Mutations in a nanobody directed at a toxin-antitoxin repressor

A phenylalanine presents its aromatic ring from a helical face of the target, the cytotoxic translational repressor of a toxin-antitoxin stability system from Candidatus Desulfovibrio trichonymphae. A leucine and several charged residues lie nearby. The binder was a 114-residue nanobody (VHH), numbered here sequentially along its chain rather than by an antibody scheme. Nothing was measured: the structures were predicted, and each effect on binding was judged from the score a prediction model gave the interface.

Target sequence: MWTVKIHKKVKKTLKAPPVPVQKAVELLTFELRAGGPVAGTWPNYGKLGDNKHHCHLKKGKPAYVAVWLEVKKETQTIEVTYVGTHGKAPY

Starting nanobody: DVQLQESGGGLVQAGGSLRLSCAASGSSLNFLAMGWWRQAPGKEREFVARIDSDGDTALADSVKGRFTISIDSAENTLALQMNRLKPEDTAVYYCFAFGTKAYWGQGTQVTVSS

Predicted structure:
């Protein structure tokens, strides 16, 4: 079981995306808690280096993405640092 | 409150098939997703498959082409058809349902012998 934290900046904007994207975020965070930072079944999942991971949240346009960090391996802690459109993603 | 009950596990020869079922009962049965995770001895729990409320499915790469997930929403019953089973599929299989919170079944043992 992994701890998943949502960065304060992300928490402030979690209601801005369309409802299907919001629900995808809820499902993603559940799966990260249950299985850790590798979410290979999510669309366009990839590692970005520096213990950073991303995926698309729903198919379609505009594309919404999530970015998360593996904070420390020893503590099994993940922090979600971005939820938003692909064009503003920090990668 | 929600209860999940798995069935269909057992012992099967490699190359064989099993069909797991998970019946959901309780007060709030409008889930965002249902699915299966598995855990082999000495390993962490591993994602197997999910199906969401839109009918979209996802399967772990290790089971794609061999496993099929389906749901009977009228009966709130989830199924996992497992074909061409391999010894590495041996695990306890847990049904999950995700809504306002996560619910887990007690697990059903699947053992694949060579």
């Amino acid at each position: 079981m992994w701890t998943v934290k949502i960065h304060k900046k992300v928490k402030k904007t979690l209601k801005a995306p369309p409802v299907p994207v919001q629900k995808a975020v809820e499902l993603l965070t559940f799966e990260l808690r249950a299985g850790g930072p590798v979410a290979g079944t999510w669309p366009n999942y990839g590692k970005l280096g520096d213990n950073k991971h991303h995926c698309h949240l729903k198919k379609g346009k505009p594309a919404y993405v999530a970015v998360w960090l593996e904070v420390k391996k020893e503590t099994q802690t993940i922090e979600v640092t971005y939820v938003g459109t692909h064009g503003k993603a920090p990668y | 409150d929600v209860q999940l009950q798995e069935s269909g596990g057992g012992l099967v020869q490699a190359g064989g098939s099993l069909r797991l079922s998970c019946a959901a009962s309780g007060s709030s049965l409008n889930f965002l997703a249902m699915g299966w995770w598995r855990q082999a001895p000495g390993k962490e729990r591993e994602f197997v498959a999910r199906i969401d409320s839109d009918g979209d499915t996802a399967l772990a790469d290790s089971v794609k082409g061999r496993f099929t997930i389906s749901i009977d929403s009228a009966e709130n019953t989830l199924a996992l058809q497992m074909n061409r089973l391999k010894p590495e599929d041996t695990a306890v299989y847990y049904c999950f349902a995700f809504g306002t919170k996560a619910y887990w079944g007690q697990g059903t043992q699947v053992t694949v012998s060579s």

In the starting model, that phenylalanine, target F30, was met by binder F96, F98 and A102 in CDR3 and by framework W104. Binder L32 and A33 in CDR1 lay against target K23 and L27, respectively, and framework W37 covered target E31, A34 and G35. In CDR2, binder R50 formed a salt bridge with target E31, and D54 formed one with K58 in a target loop. This design served as the first running best.

The first design changed L to D at position 32 in CDR1 and was about level with the start by the score. The leucine had rested against target K23, and the aspartate kept that contact while adding a salt bridge. The new charge pair may only have repaid the cost of burying a carboxylate and giving up nonpolar surface. The mutation was not kept.

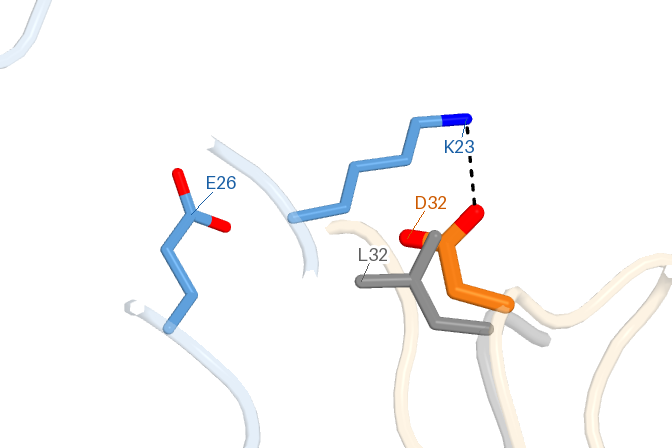
L to D at binder position 32 near target K23 and E26, with the old side chain in gray, the new one in orange and target residues in blue. These views use one predicted model apiece and draw its polar contacts as dashes; the text counts only contacts that most of the models share.

Changing L to A at position 59 in CDR2 left the score essentially unchanged. Both residues only grazed target T41, so shortening the side chain probably removed little from the interface. The starting design remained the running best.

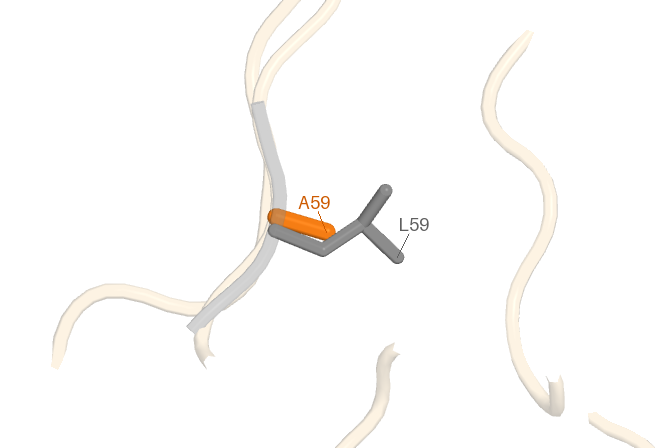
L to A at binder position 59, with no target residue close enough to be drawn.

A to I at position 102 in CDR3 gave a design that was inferior by the score. Alanine and isoleucine both contacted target F30, and the larger residue found no new partner. A bulky, branched side chain may have crowded a ring that other binder residues already surrounded. Alanine was retained.

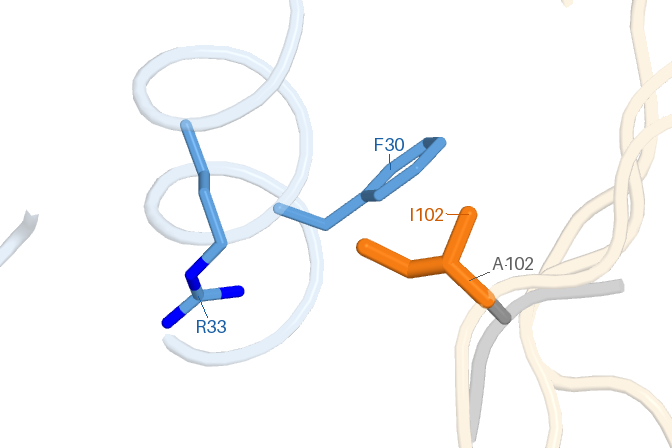
A to I at binder position 102, beside target F30 and R33.

The next design combined D to E at position 52 in CDR2 with F to Y at position 96 in CDR3, and by the score it was superior. Binder D52 had only brushed target K58, whereas the longer glutamate lay against target L27, plausibly through its methylene groups. Y96 kept the contact with target F30 that phenylalanine had made. The gain could not be assigned to either mutation alone, and both entered the running best.

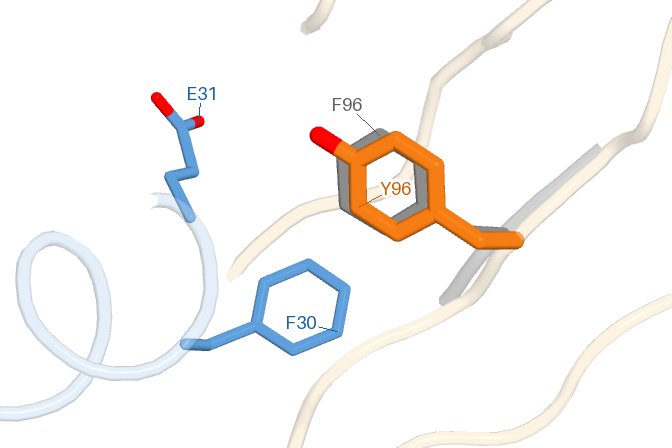
F to Y at binder position 96, beside target F30 and E31.

A to L at position 58 in CDR2, together with F to Y at position 98 in CDR3, proved far inferior by the score. Binder A58 made only marginal contact with target T41 in the running best, and leucine made a fuller one. F98 had spanned target E26, L27 and F30, but tyrosine no longer engaged L27. Binder R50 picked up contact with L27, while D54 lost its salt bridge to target K58. The added hydroxyl may have suited this largely nonpolar spot poorly, although the leucine could also have shifted CDR2. Neither mutation was carried forward.

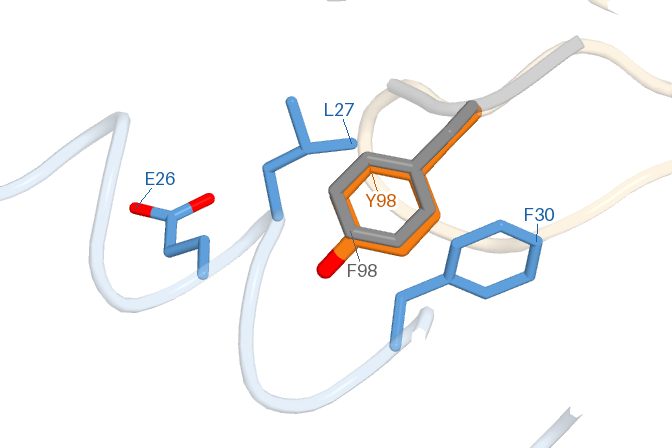
F to Y at binder position 98, with target E26, L27 and F30.

Pairing E to R at position 52 with F to Q at position 98 yielded a design inferior by the score. Arginine lay against target L27 as glutamate had, and glutamine kept contact with target L27 and F30 but not E26. Again binder R50 reached L27 and the bridge from binder D54 to target K58 disappeared. A positive charge near that lysine and a polar amide against hydrophobic residues were both plausible liabilities. The pair was discarded.

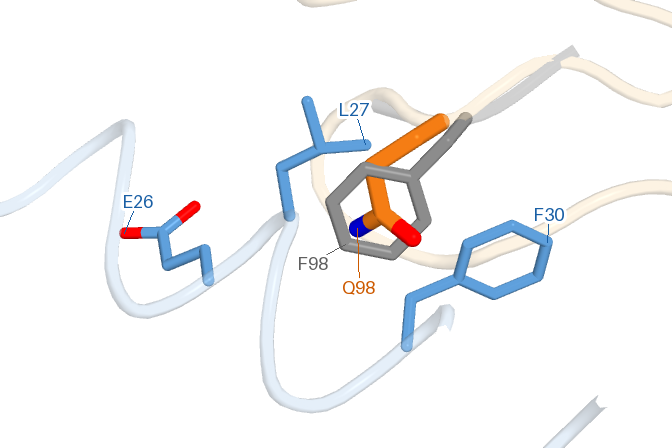
F to Q at binder position 98, with target E26, L27 and F30.

With R to L at position 50 in CDR2, the design was far inferior by the score. In the running best, the arginine lay against target E31 and W42, formed a salt bridge with E31 and made a hydrogen bond to target T41. The leucine variant could not be placed reliably on the target, so its contacts were unknown. Leucine offers neither charge nor a hydrogen-bonding side chain, which suggested that these polar links helped fix the nanobody in position. R50 stayed.

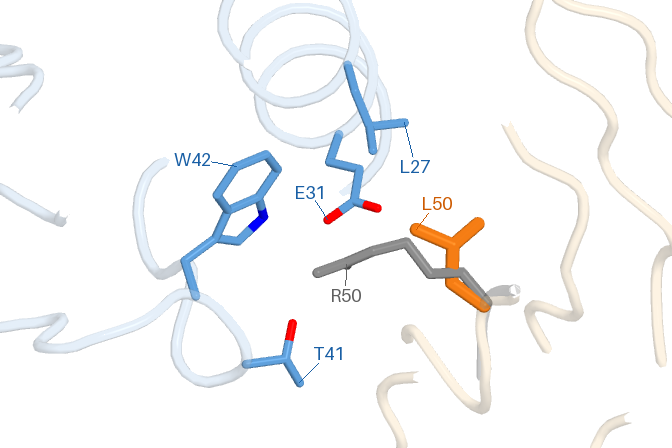
R to L at binder position 50, laid onto the earlier design's pose, with target L27, E31, T41 and W42.

Y to F at position 96 and F to D at position 98 were introduced together, and the score rated the result far inferior. Position 96 contacted target F30 with either ring. The aspartate gave up the contacts of F98 with target E26, L27 and F30 and instead placed a negative charge close to E26. A new salt bridge between binder E52 and target K58 did not compensate. Repulsion and lost hydrophobic contact at position 98 were the likelier causes, though the mutations were not separated, and both were dropped.

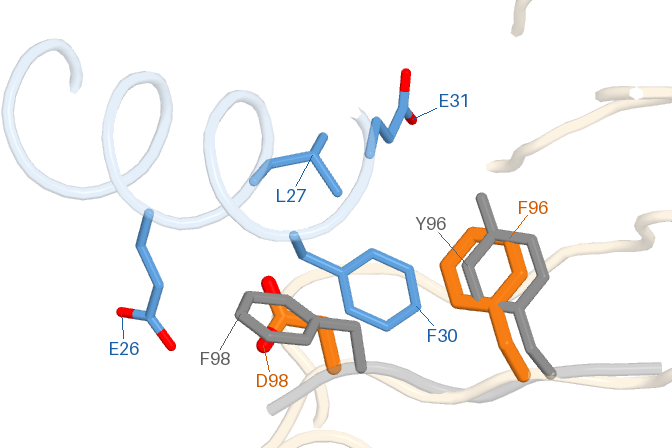
F to D at binder position 98 and Y to F at position 96, with target E26, L27, F30 and E31.

On its own, F to L at position 98 was superior by the score. Leucine let go of target E26 but held target L27 and F30. Elsewhere, binder F47 in the framework gained contact with target E31, R50 reached target L27, and E52 formed a salt bridge with target K58. A smaller side chain that was still hydrophobic may have let the surfaces settle closer together. L98 became part of the running best.

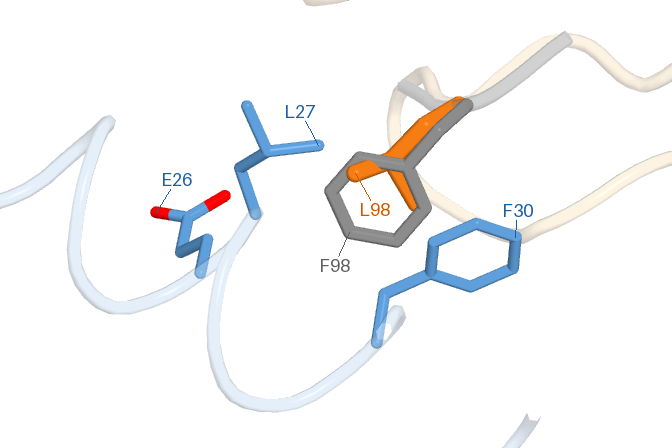
F to L at binder position 98, with target E26, L27 and F30.

A design carrying D to G at position 54 and Y to R at position 96 came out far inferior by the score. Binder D54 had paired with target K58, and Y96 had lain against target F30, but the variant had no dependable predicted arrangement. Glycine removed a complementary charge, and arginine put a charge where an aromatic ring had been. Either could have unsettled the complex, and the running best was unchanged.

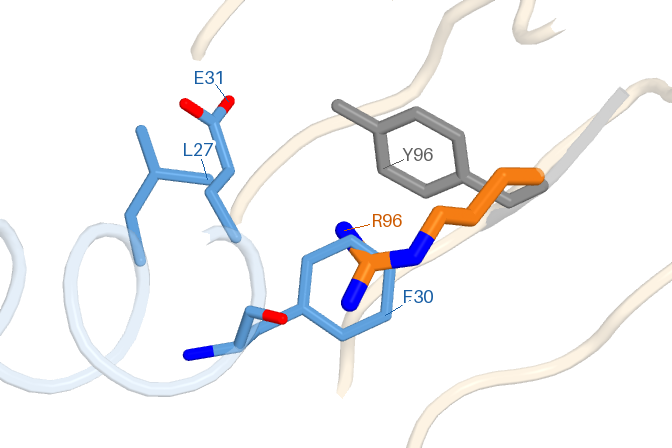
Y to R at binder position 96, laid onto the earlier design's pose, with target L27, F30 and E31.

A to V at position 58 made no appreciable difference to the score. Valine turned the glancing contact with target T41 into a firmer one. However, binder R50 lost its hydrogen bond to T41, and binder E52 lost its salt bridge to target K58. The gain and the losses may have cancelled, and alanine was left in place.

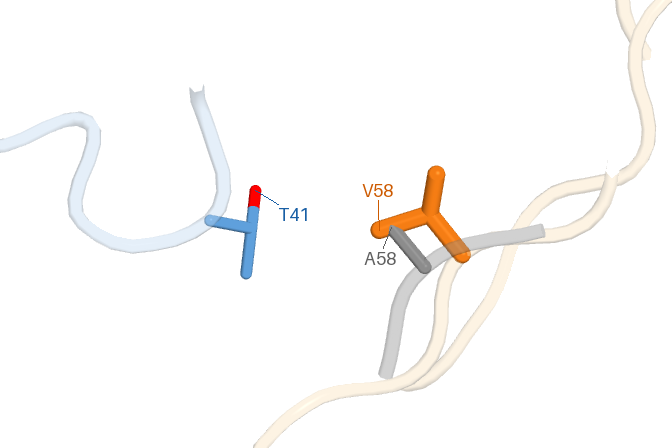
A to V at binder position 58, beside target T41.

The design with L to I at position 32 was superior by the score. Leucine had contacted target K23, and isoleucine reached target E26 as well. Binder D56 in CDR2 also gained a salt bridge with target K58. Because the two side chains have the same size and similar hydrophobicity, the benefit probably came from shape, with the branch nearer the backbone fitting the helix better. I32 was carried forward.

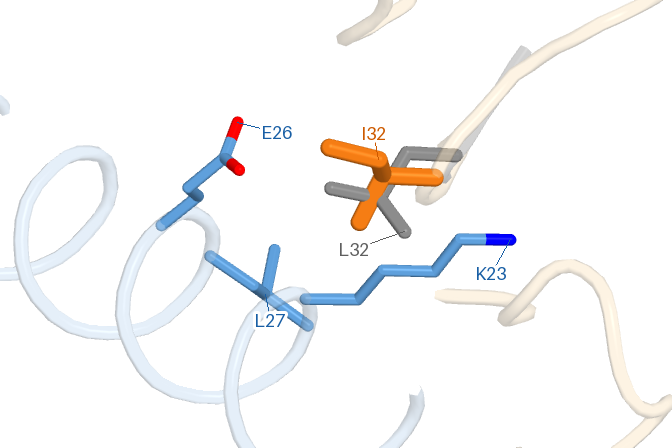
L to I at binder position 32, with target K23, E26 and L27.

Replacing A with S at position 102 produced a design comparable to the running best by the score. Serine contacted target F30 just as alanine had. Its tolerance, set beside the earlier isoleucine result, suggested that size mattered more here than polarity. The mutation was not adopted.

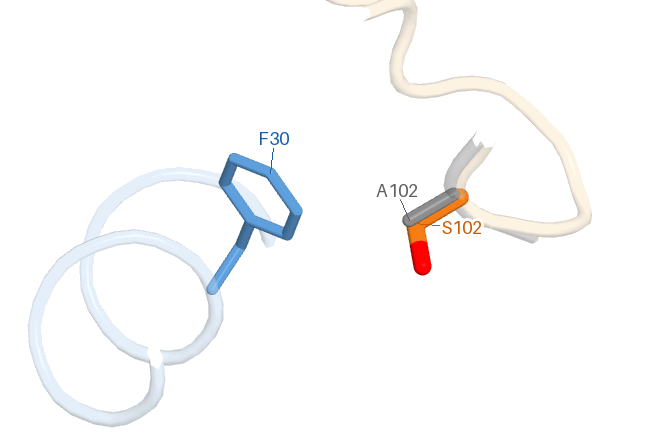
A to S at binder position 102, beside target F30.

R to F at position 50 was far inferior by the score. The arginine by now contacted target L27, E31 and W42, with its salt bridge to E31 and hydrogen bond to T41 in place. With phenylalanine, the prediction did not settle on a trustworthy complex. An aromatic ring served no better than leucine had, consistent with a need for arginine's charge and hydrogen bonding as well as its bulk. R50 was retained.

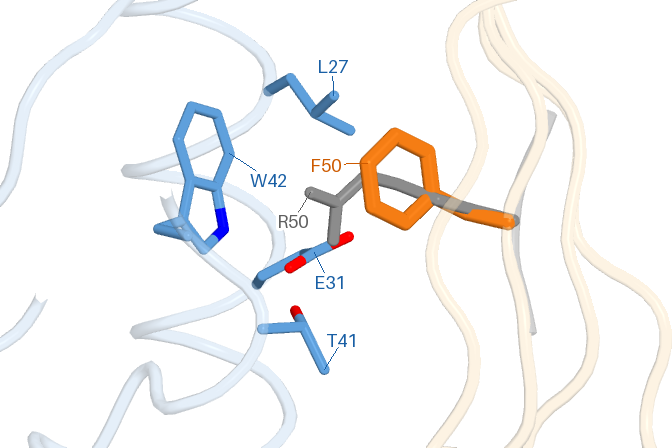
R to F at binder position 50, laid onto the earlier design's pose, with target L27, E31, T41 and W42.

When E was changed to N at position 52, the design was inferior by the score. Glutamate had both lain against target L27 and paired with target K58, while the shorter, neutral asparagine scarcely reached L27 and made no bridge. Binder R50 also lost its hydrogen bond to target T41 and its contact with W42, and D54 lost its bridge to K58. The length and charge of E52 therefore seemed to support the neighboring CDR2 contacts, and it was kept.

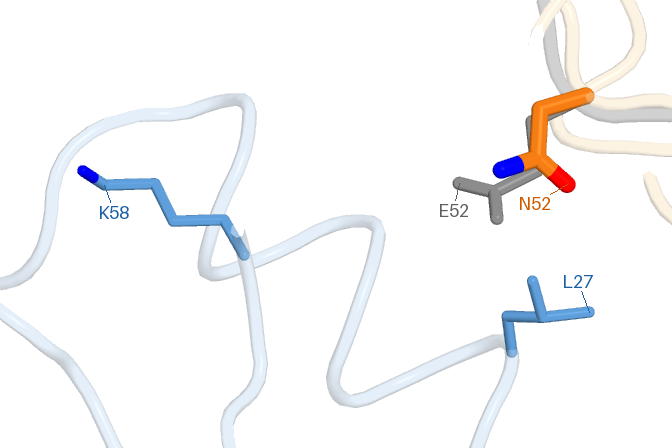
E to N at binder position 52, with target L27 and K58.

D to T at position 54 with L to Y at position 98 ranked as inferior by the score. Threonine made no consistent contact with the target, where aspartate had paired with K58. Tyrosine touched target E26 and F30 in place of L27 and F30, missing L27 as it had before. Binder R50 also lost L27, and D56 lost its bridge to K58. Both the hydrophobic and the charged contacts had thinned, so neither mutation could be singled out, and neither was kept.

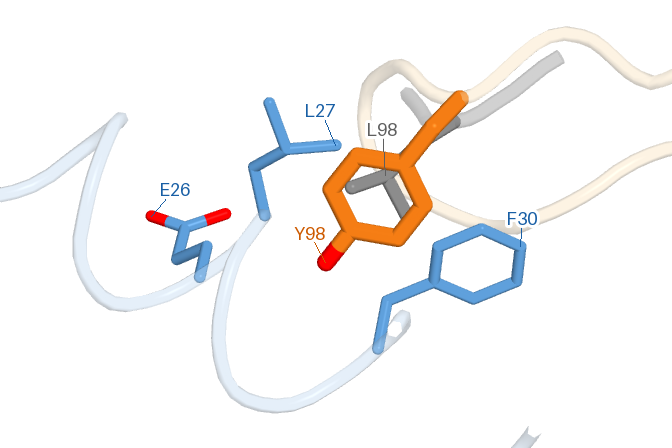
L to Y at binder position 98, with target E26, L27 and F30.

Combining Y to F at position 96 with A to G at position 102 gave a design superior by the score. Phenylalanine maintained the contact with target F30, while glycine only skimmed the ring that alanine had rested against. These contacts did not explain the gain, although removing a hydroxyl and a methyl group may have eased the fit around F30. Both mutations entered the running best, with their separate contributions unresolved.

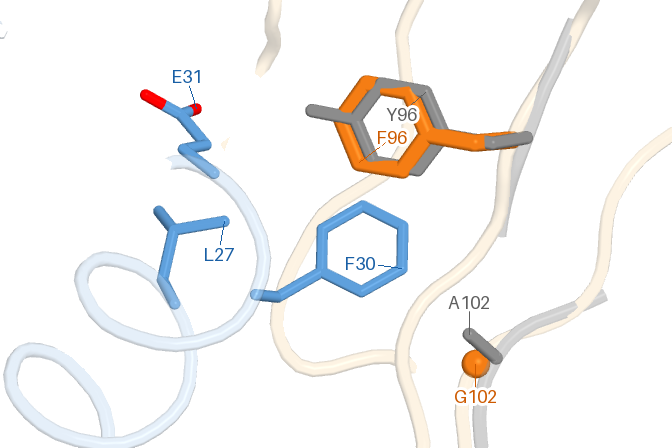
Y to F at binder position 96 and A to G at position 102, with target L27, F30 and E31.

This design was the best overall, far superior to the start by the score, and its interface was predicted with confidence. It differed from the start by L to I at position 32, D to E at position 52, F to L at position 98 and A to G at position 102. Position 96 had returned to its original phenylalanine.

Final nanobody: DVQLQESGGGLVQAGGSLRLSCAASGSSLNFIAMGWWRQAPGKEREFVARIESDGDTALADSVKGRFTISIDSAENTLALQMNRLKPEDTAVYYCFALGTKGYWGQGTQVTVSS

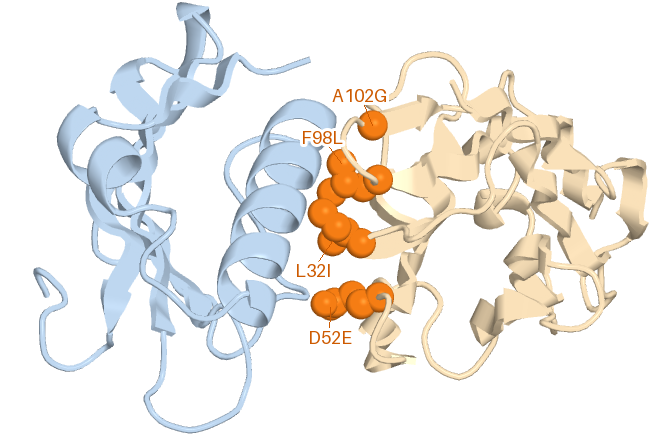
The whole final complex, with the target in pale blue, the binder in pale orange and the side chains that differ from the start as orange spheres.

For this target, the predictions favored a close hydrophobic fit around L27 and F30, supplied by an aromatic residue at binder position 96, leucine at 98 and a small residue at 102. Isoleucine at binder position 32 suited target K23 and E26, whereas adding a salt bridge there brought no benefit. Binder A33, W37, F47 and W104 also lined the interface but were never varied. On the polar side, the predictions favored arginine at binder position 50 for target E31 and T41, glutamate at 52 for target L27 and K58, and aspartates at 54 and 56 facing K58, although 56 was never mutated.

The predictions argued most clearly against hydrophobic replacements for binder R50, bulk at 102 and a short neutral residue at 52. Tyrosine, glutamine or aspartate at 98, arginine at 52 or 96, and loss of the acid at 54 also appeared only in inferior designs, though always alongside a second mutation. Single changes at binder positions 58 and 59 offered no predicted gain in binding.